# Minibinder side chains at the flavodoxin interface

The target was bacterial flavodoxin.

Target sequence: MSKIGIYYGSTTGNTQEVAEEIAKKLNVDKSDLHDVAKANSDFSSYSTILFGSSTLGFGDLQDDWEDYIGKVKSADLSGKKVALFGCGDSSSYSDTFCDAVGKIYQTVKDKGCQLIGQVSTEGYTYDSSEALVNGQFVGLLIDNDNESDMTDERISNWVENLKKEI

Starting binder sequence: DLVEKMAIRFLNHAPKVIAMLRKKGRSKEYEKIIKELLKNGEKAKKILNDYRANGSKMSKAEKKAKIAELKKFHKKAPQ

Structure prediction before any mutation:
């Protein structure tokens, strides 16, 4: 049985709530749900790792992620499955929608891991996103500011599909 | 113009964050964030008004300082 670790960076609790709902649906214990503000980078006990960040400003990583991303760059992710998620504002920041997820992708894509949990862009309205790679989103993108009525379905569908790839 | 654009975007975005935090219920942590967003909102209004009145007379260094200040406001209002 593979073990899953979830690592999130959140300032206002928006991304934390997404991470908590994902953990609930994947039956991930609270001890395997890590706030990157306090987390180490020992991934050895996990076969699957989920990384999540809100987007700040104009496409920036969440503050705690700014420090944590260097630990991920130094880590060995060989043989692991990695899935990504995050929160953004597709209306007020339509030109940098969930760019933080794209930045995490760029950090992990060459570290020997298998990216899982890619998402269709269908049903999204935005101008541009660094999370868009080869016609798909590299992870789960949530917009609680403008599309909160879609969040539960987006999380549920993503987790159901993710279970097939774990 | 980046000073004006960033000020307007913050003034549009910060109320959304405040409304979301108020829906989550009351906590000291959320109230601290709300107070800071309201304070930074007043500062962003001042920056916008000053820029509209005097932007043609602002040096490159002055504009850069206002952009840096506005970036800090945006970082306290995550998406």
């Amino acid at each position: 049985m593979s073990k899953i670790g979830i690592y999130y960076g959140s300032t206002t609790g928006n991304t934390q709530e997404v991470a908590e709902e994902i953990a609930k649906k994947l039956n991930v214990d609270k001890s395997d749900l890590h706030d990157v503000a306090k987390a180490n980078s020992d991934f050895s006990s996990y076969s699957t790792i989920l990384f999540g960040s809100s987007t700040l400003g104009f496409g920036d990583l969440q503050d705690d992620w700014e420090d944590y991303i260097g630990k991920v760059k130094s880590a060995d992710l060989s043989g692991k499955k990695v899935a990504l998620f995050g929160c953004g504002d597709s209306s007020s920041y339509s030109d940098t929608f969930c760019d933080a997820v794209g930045k995490i992708y760029q950090t992990v894509k060459d570290k020997g891991c298998q990216l899982i949990g890619q998402v269709s862009t269908e049903g999204y309205t935005y101008d541009s996103s660094e999370a868009l790679v080869n016609g798909q989103f590299v992870g789960l993108l949530i917009d609680n500011d403008n599309e909160s009525d879609m969040t539960d379905e987006r999380i549920s569908n993503w987790v159901e599909n993710l279970k097939k790839e774990i | 113009d980046l000073v004006e654009k960033m000020a307007i975007r913050f003034l549009n975005h910060a109320p959304k964050v405040i409304a979301m935090l108020r829906k989550k219920g009351r906590s000291k942590e959320y109230e601290k964030i709300i107070k800071e967003l309201l304070k930074n909102g007043e500062k962003a209004k001042k920056i916008l008004n000053d820029y509209r009145a005097n932007g043609s007379k602002m040096s490159k260094a002055e504009k850069k300082a206002k952009i840096a200040e506005l970036k800090k406001f945006h970082k306290k209002a995550p998406q």

All structures were computed, and every effect on binding was inferred from those predicted complexes rather than measured.

## Around target T12 and Y93

The double mutant V17→F/L21→F was a poorer predicted binder than the starting design, which remained the parent. On binder helix 1, L21 had rested against target T12, while V17 only grazed it. The mutant could not be placed with confidence, so crowding by the aromatic rings was only a possible explanation.

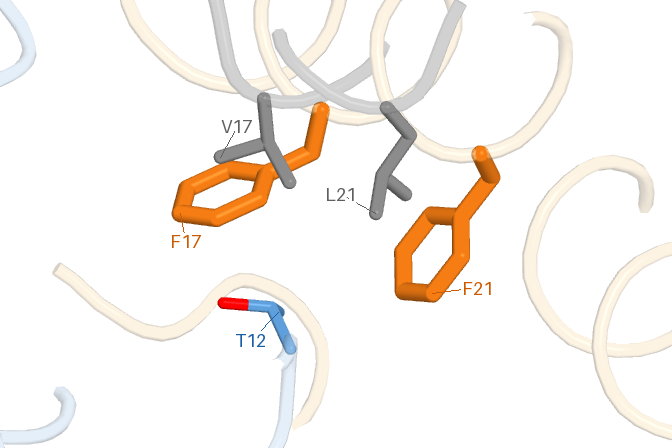
V17→F/L21→F beside target T12, with old side chains in gray, new ones in orange and target residues in blue. Only one of the repeated predictions is pictured each time, with dashes for its possible hydrogen bonds; the discussion ignores those that don't recur across predictions.

I33→M/Q79→V gave a predicted loss and was dropped. Binder I33, on helix 2, had little contact with target T11 and T12. The C-terminal Q79, however, had hydrogen-bonded to the backbones of target T55 and G57 and nestled against G88, D89 and Y93. Losing its amide was a plausible cause, but the binding mode was uncertain and neither swap was tested alone.

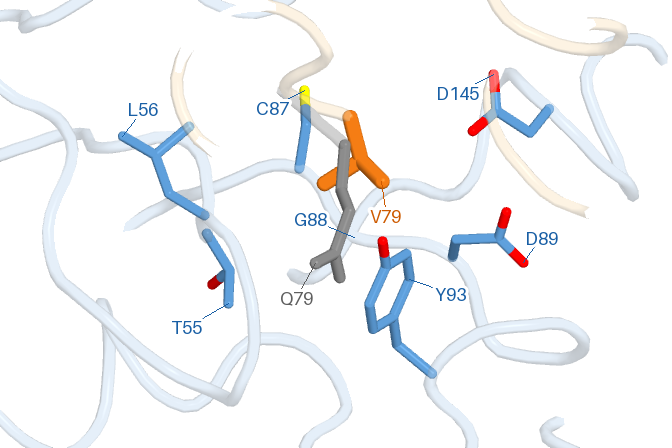
Q79→V among target T55, G88, D89 and Y93.

L21→R/H74→L was disfavored by the calculation and set aside. Arginine put a charge where binder L21 had met target T12. On helix 3, H74 had lain against target F58 and Y93 and made a hydrogen bond to Y93 that a leucine side chain cannot form. With no reliable model of the complex, either swap could have been responsible.

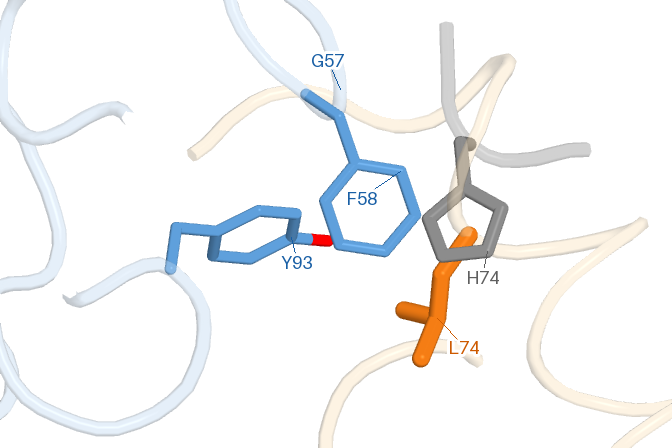
H74→L near target G57, F58 and Y93.

## Helix 1 and the target's aspartates

M20→R was a better predicted binder and became the parent. The helix 1 methionine had simply leaned on target N14. Arginine kept that contact while adding a hydrogen bond to target T12 and a salt bridge with D145. Its long, positively charged side chain appeared to suit a site bordered by polar and acidic groups.

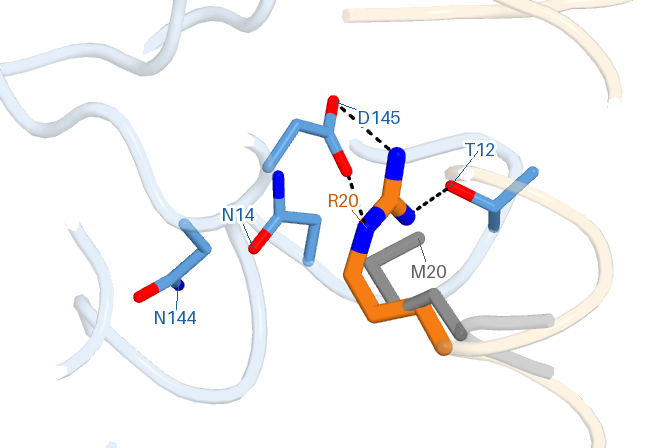
M20→R among target T12, N14, N144 and D145.

The predicted effect of R9→E/P78→L was negative, so the parent stood. Binder R9 had contacted target F58, hydrogen-bonded to the S92 backbone and paired with D95. Glutamate placed a like charge near D95, although binder K5 picked up a salt bridge there. In the tail, leucine retained proline's contacts with target T11, T12 and L56 and reached S54, but neighboring Q79 lost its backbone hydrogen bond to target N14 and its packing against D89. Both repulsion and a disturbed tail may have contributed.

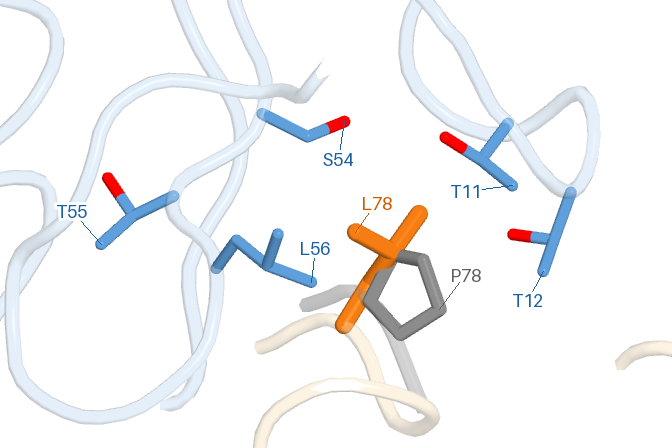
P78→L beside target T11, T12, S54 and L56.

## Helices 2 and 3 and the tail

K75→Y was predicted to be severely damaging and was discarded. In this parent, the helix 3 lysine formed a salt bridge with target D60. Tyrosine removed the charge and added a rigid ring, either of which might have mattered, but the mutant yielded no trustworthy pose to show how.

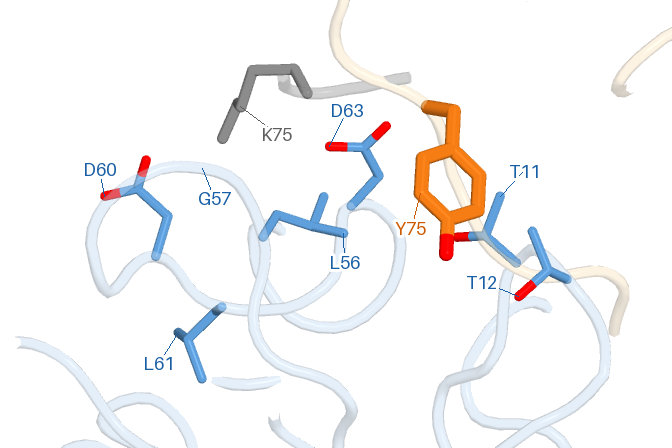
K75→Y laid onto the parent's pose, near target L56, D60 and D63.

I33→V was predicted to be tolerated, with no clear gain, and was not adopted. Binder I33 had only brushed target T11 and T12, and the shorter valine made no lasting contact. Binder K24 also lost a hydrogen bond to the T12 backbone. Position 33 seemed to contribute little directly.

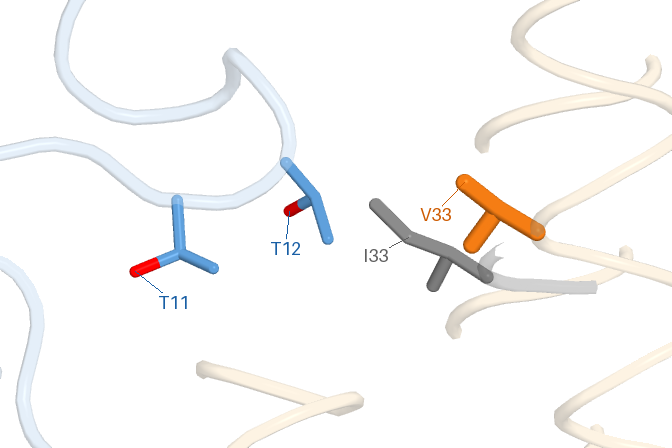
I33→V near target T11 and T12.

P78→A left predicted binding about the same, and the parent kept its proline. Alanine gave up the packing against target T11, T12 and L56 but hydrogen-bonded to T12 through its backbone, which has an NH that proline lacks. Contacts shifted elsewhere too: binder K5 paired with target D95 and R9 met Y93, while L21 and K24 lost contacts with T12. The gains and losses apparently balanced.

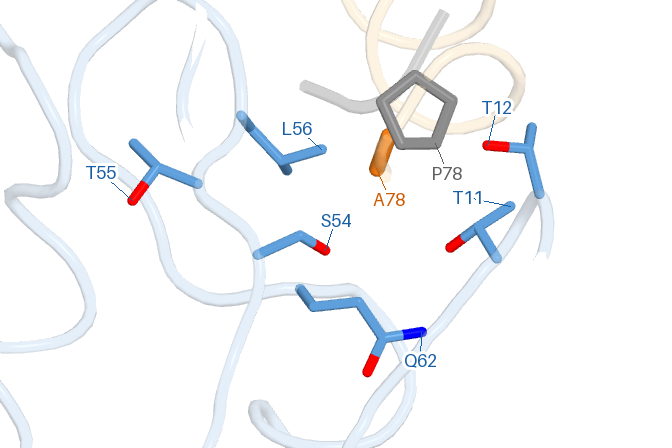
P78→A beside target T11, T12 and L56.

## Along helix 1

N12→D brought a predicted gain and was carried forward. This binder position only skimmed target S92, whether it held asparagine or aspartate. The contacts did not explain the improvement.

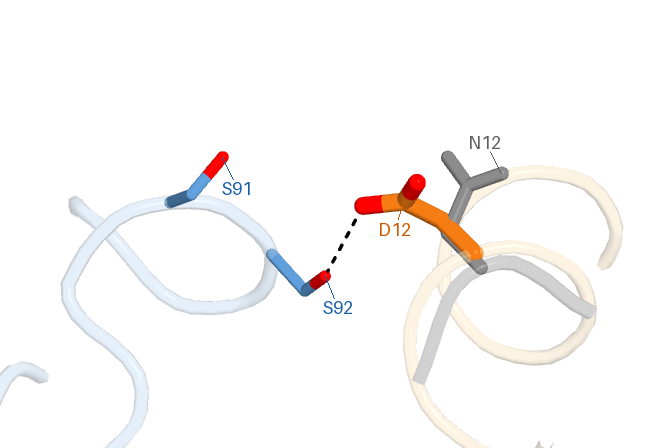
Binder swap N12→D near target S91 and S92.

R20→V/L21→A was a poorer predicted binder than the new parent and went no further. Valine still touched target N14 but lacked arginine's hydrogen bond to T12 and salt bridge with D145. Alanine scarcely reached T12, although binder Y30 now lay against it. The loss was consistent with the earlier benefit of R20, but shortening residue 21 may also have counted.

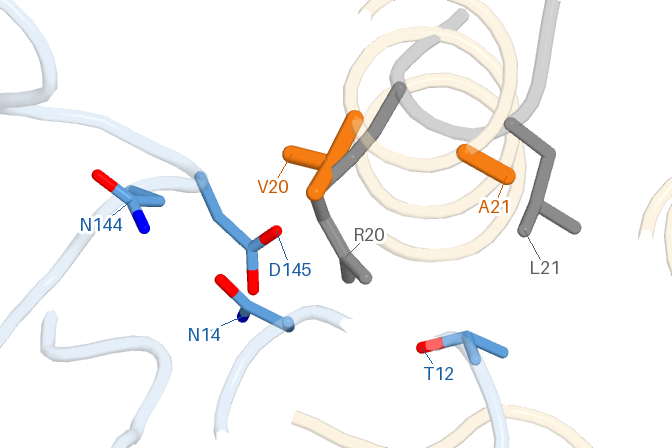
R20→V/L21→A facing target T12, N14 and D145.

For K16→Q, the calculation showed a large loss, and lysine was retained. Binder K16 had formed a salt bridge with target D89, hydrogen-bonded to S92 and N146, and rested on D145. Glutamine made only faint contact with any of them, and binder Q79 lost its hydrogen bond to the D89 backbone. This single swap suggested that the acidic site needed lysine's charge and reach, which a neutral amide could not supply.

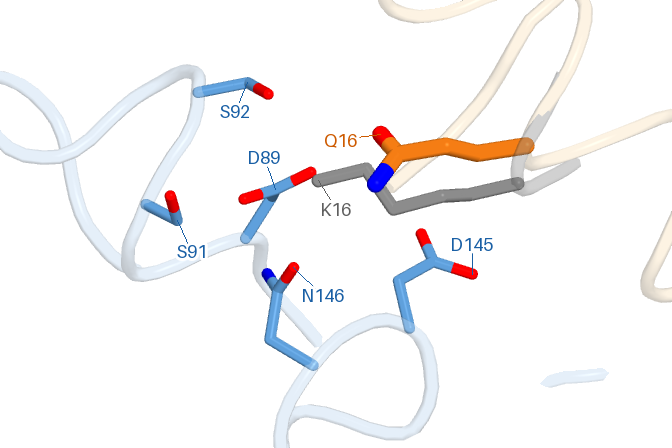
K16→Q among target D89, S92, D145 and N146.

## The target's T12–E17 stretch

L21→I/I33→V was favored by the calculation and became the parent. Binder I21 sat against target T12 as leucine had, while V33 drew back from it. Binder Y30 gained packing on T12 and a hydrogen bond to the target G13 backbone, where K24 lost one, and R20 reached target N144. The surface around T12 may have settled into a better fit. I33→V alone had been neutral in an earlier parent, but L21→I was never isolated, so the credit stayed with the pair.

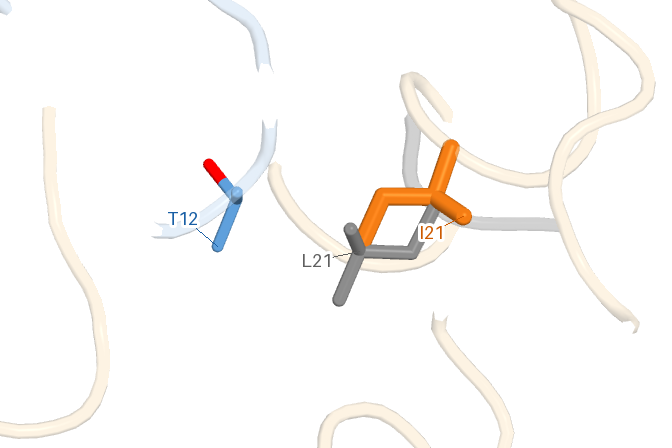
L21→I next to target T12.

K24→S/Y51→F made no appreciable predicted difference and was not kept. Serine gave up binder K24's packing and salt bridge with target E17, while R26, in the adjoining binder loop, gained a salt bridge with target E20 that may have compensated. Residue 51, on helix 2, had no persistent target contact in either form.

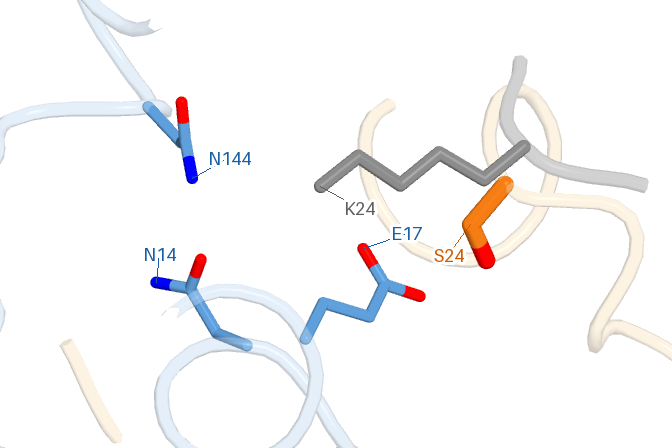
K24→S near target N14, E17 and N144.

## Around target F58 and Y93

E42→K/H74→N was predicted to be advantageous, and both swaps joined the parent. Binder N74 preserved histidine's packing against target F58 and Y93 and its hydrogen bond to Y93, and binder R9 gained contact with Y93. Residue 42, on helix 2, had no stable target contact before or after, though its charge reversal might have suited this acidic target at a distance. The contacts did not reveal which swap helped.

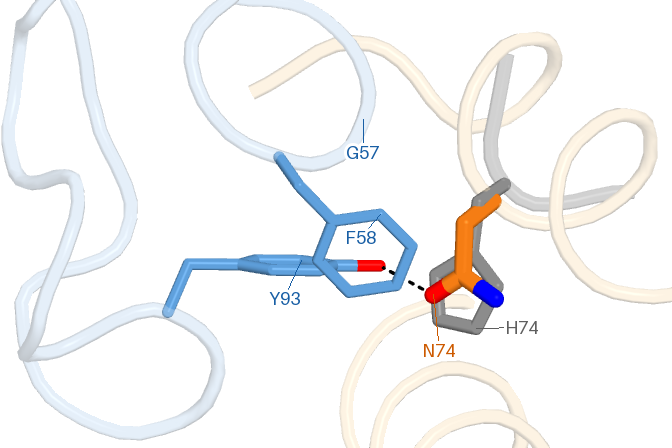
H74→N beside target G57, F58 and Y93.

Q79→L had a strongly negative predicted effect and was rejected. Binder Q79 had hydrogen-bonded to target N14 through its own backbone and to the backbones of T55, G57 and D89. Leucine still lay against T55, G88 and D89, but lost those bonds and the contact with Y93. New packing by binder V17 on target T12 and Y30 on G13 did not make up for it. As the earlier valine mutant had hinted, this pocket seemed to require a polar partner for its backbone groups.

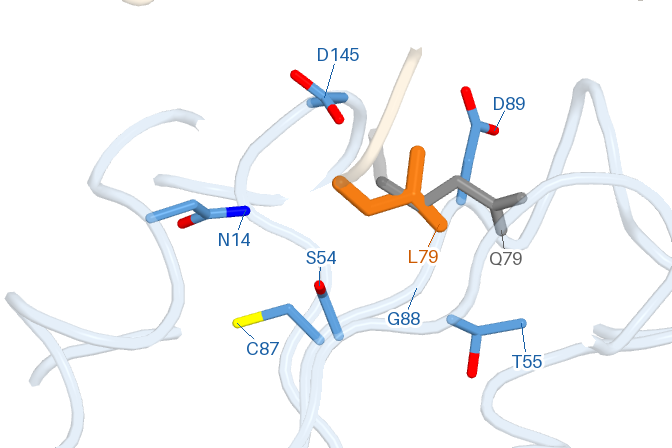
Q79→L among target N14, T55, G88 and D89.

M6→G/R26→F was a far poorer predicted binder, leaving the parent unchanged. Glycine all but removed binder M6's contact with target F58 and may have loosened helix 1. Phenylalanine lost R26's salt bridge with target E17 and found no consistent contact. Binder K71 reached F58 and Q79 gained a bond to the T55 backbone, but P78 left target L56 and Q79 lost its bond to G57. The swaps' separate shares were unresolved.

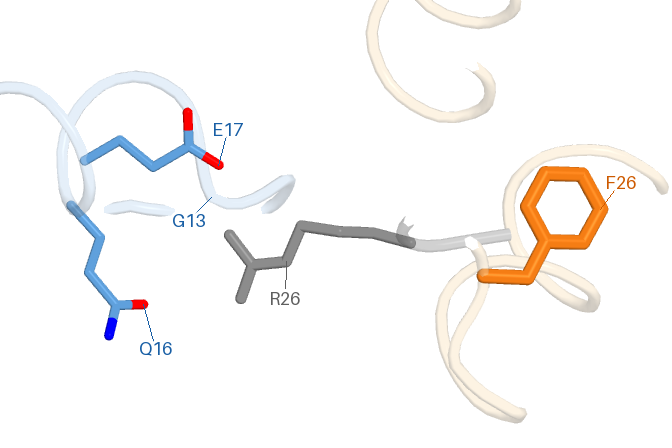
R26→F near target G13, Q16 and E17.

## The complex as a whole

The best design carried N12→D/M20→R/L21→I/I33→V/E42→K/H74→N. It was a far better predicted binder than the starting design, with a confidently modelled interface.

Final binder sequence: DLVEKMAIRFLDHAPKVIARIRKKGRSKEYEKVIKELLKNGKKAKKILNDYRANGSKMSKAEKKAKIAELKKFNKKAPQ

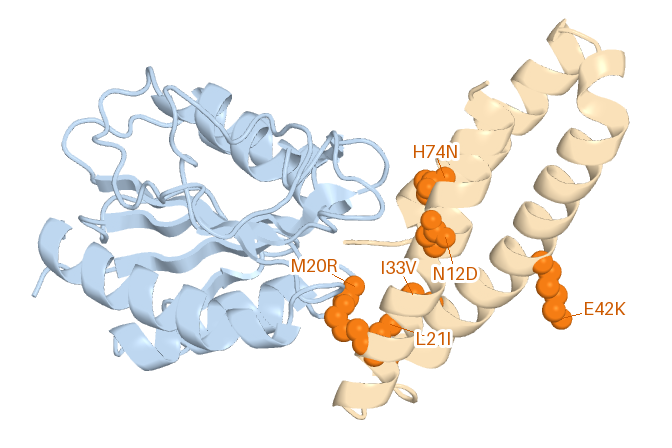
The final complex, with the target in pale blue, the binder in pale orange and side chains that differ from the start as orange spheres.

## What flavodoxin wants from a binder

The predictions favored long, positively charged binder side chains facing the target's acidic groups. Single swaps supported K16 at target D89, R20 at D145, and K75, which lay near D60 or L56 depending on the model. Binder R9 at target D95 and R26 at E17 fitted the pattern, but were changed only in double mutants. Hydrogen bonding also seemed central: binder Q79 engaged the target's backbone, and N74 bonded to Y93. Binder H13, never varied, contacted target D89 and Y93.

Around these anchors, the models favored modest nonpolar contacts, with binder I21 and Y30 at target T12 and M6 at F58. Binder positions 24, 33, 51 and 78 accepted the swaps V33, A78 and paired S24/F51 with little predicted cost.

The calculations argued most clearly against a hydrophobic residue at binder position 79, glutamine at 16 and tyrosine at 75. Less certainly, because these came in pairs, they disfavored an acid at 9, glycine at 6, valine at 20, leucine at 74, phenylalanine at 17 or 26, and phenylalanine, arginine or alanine at 21.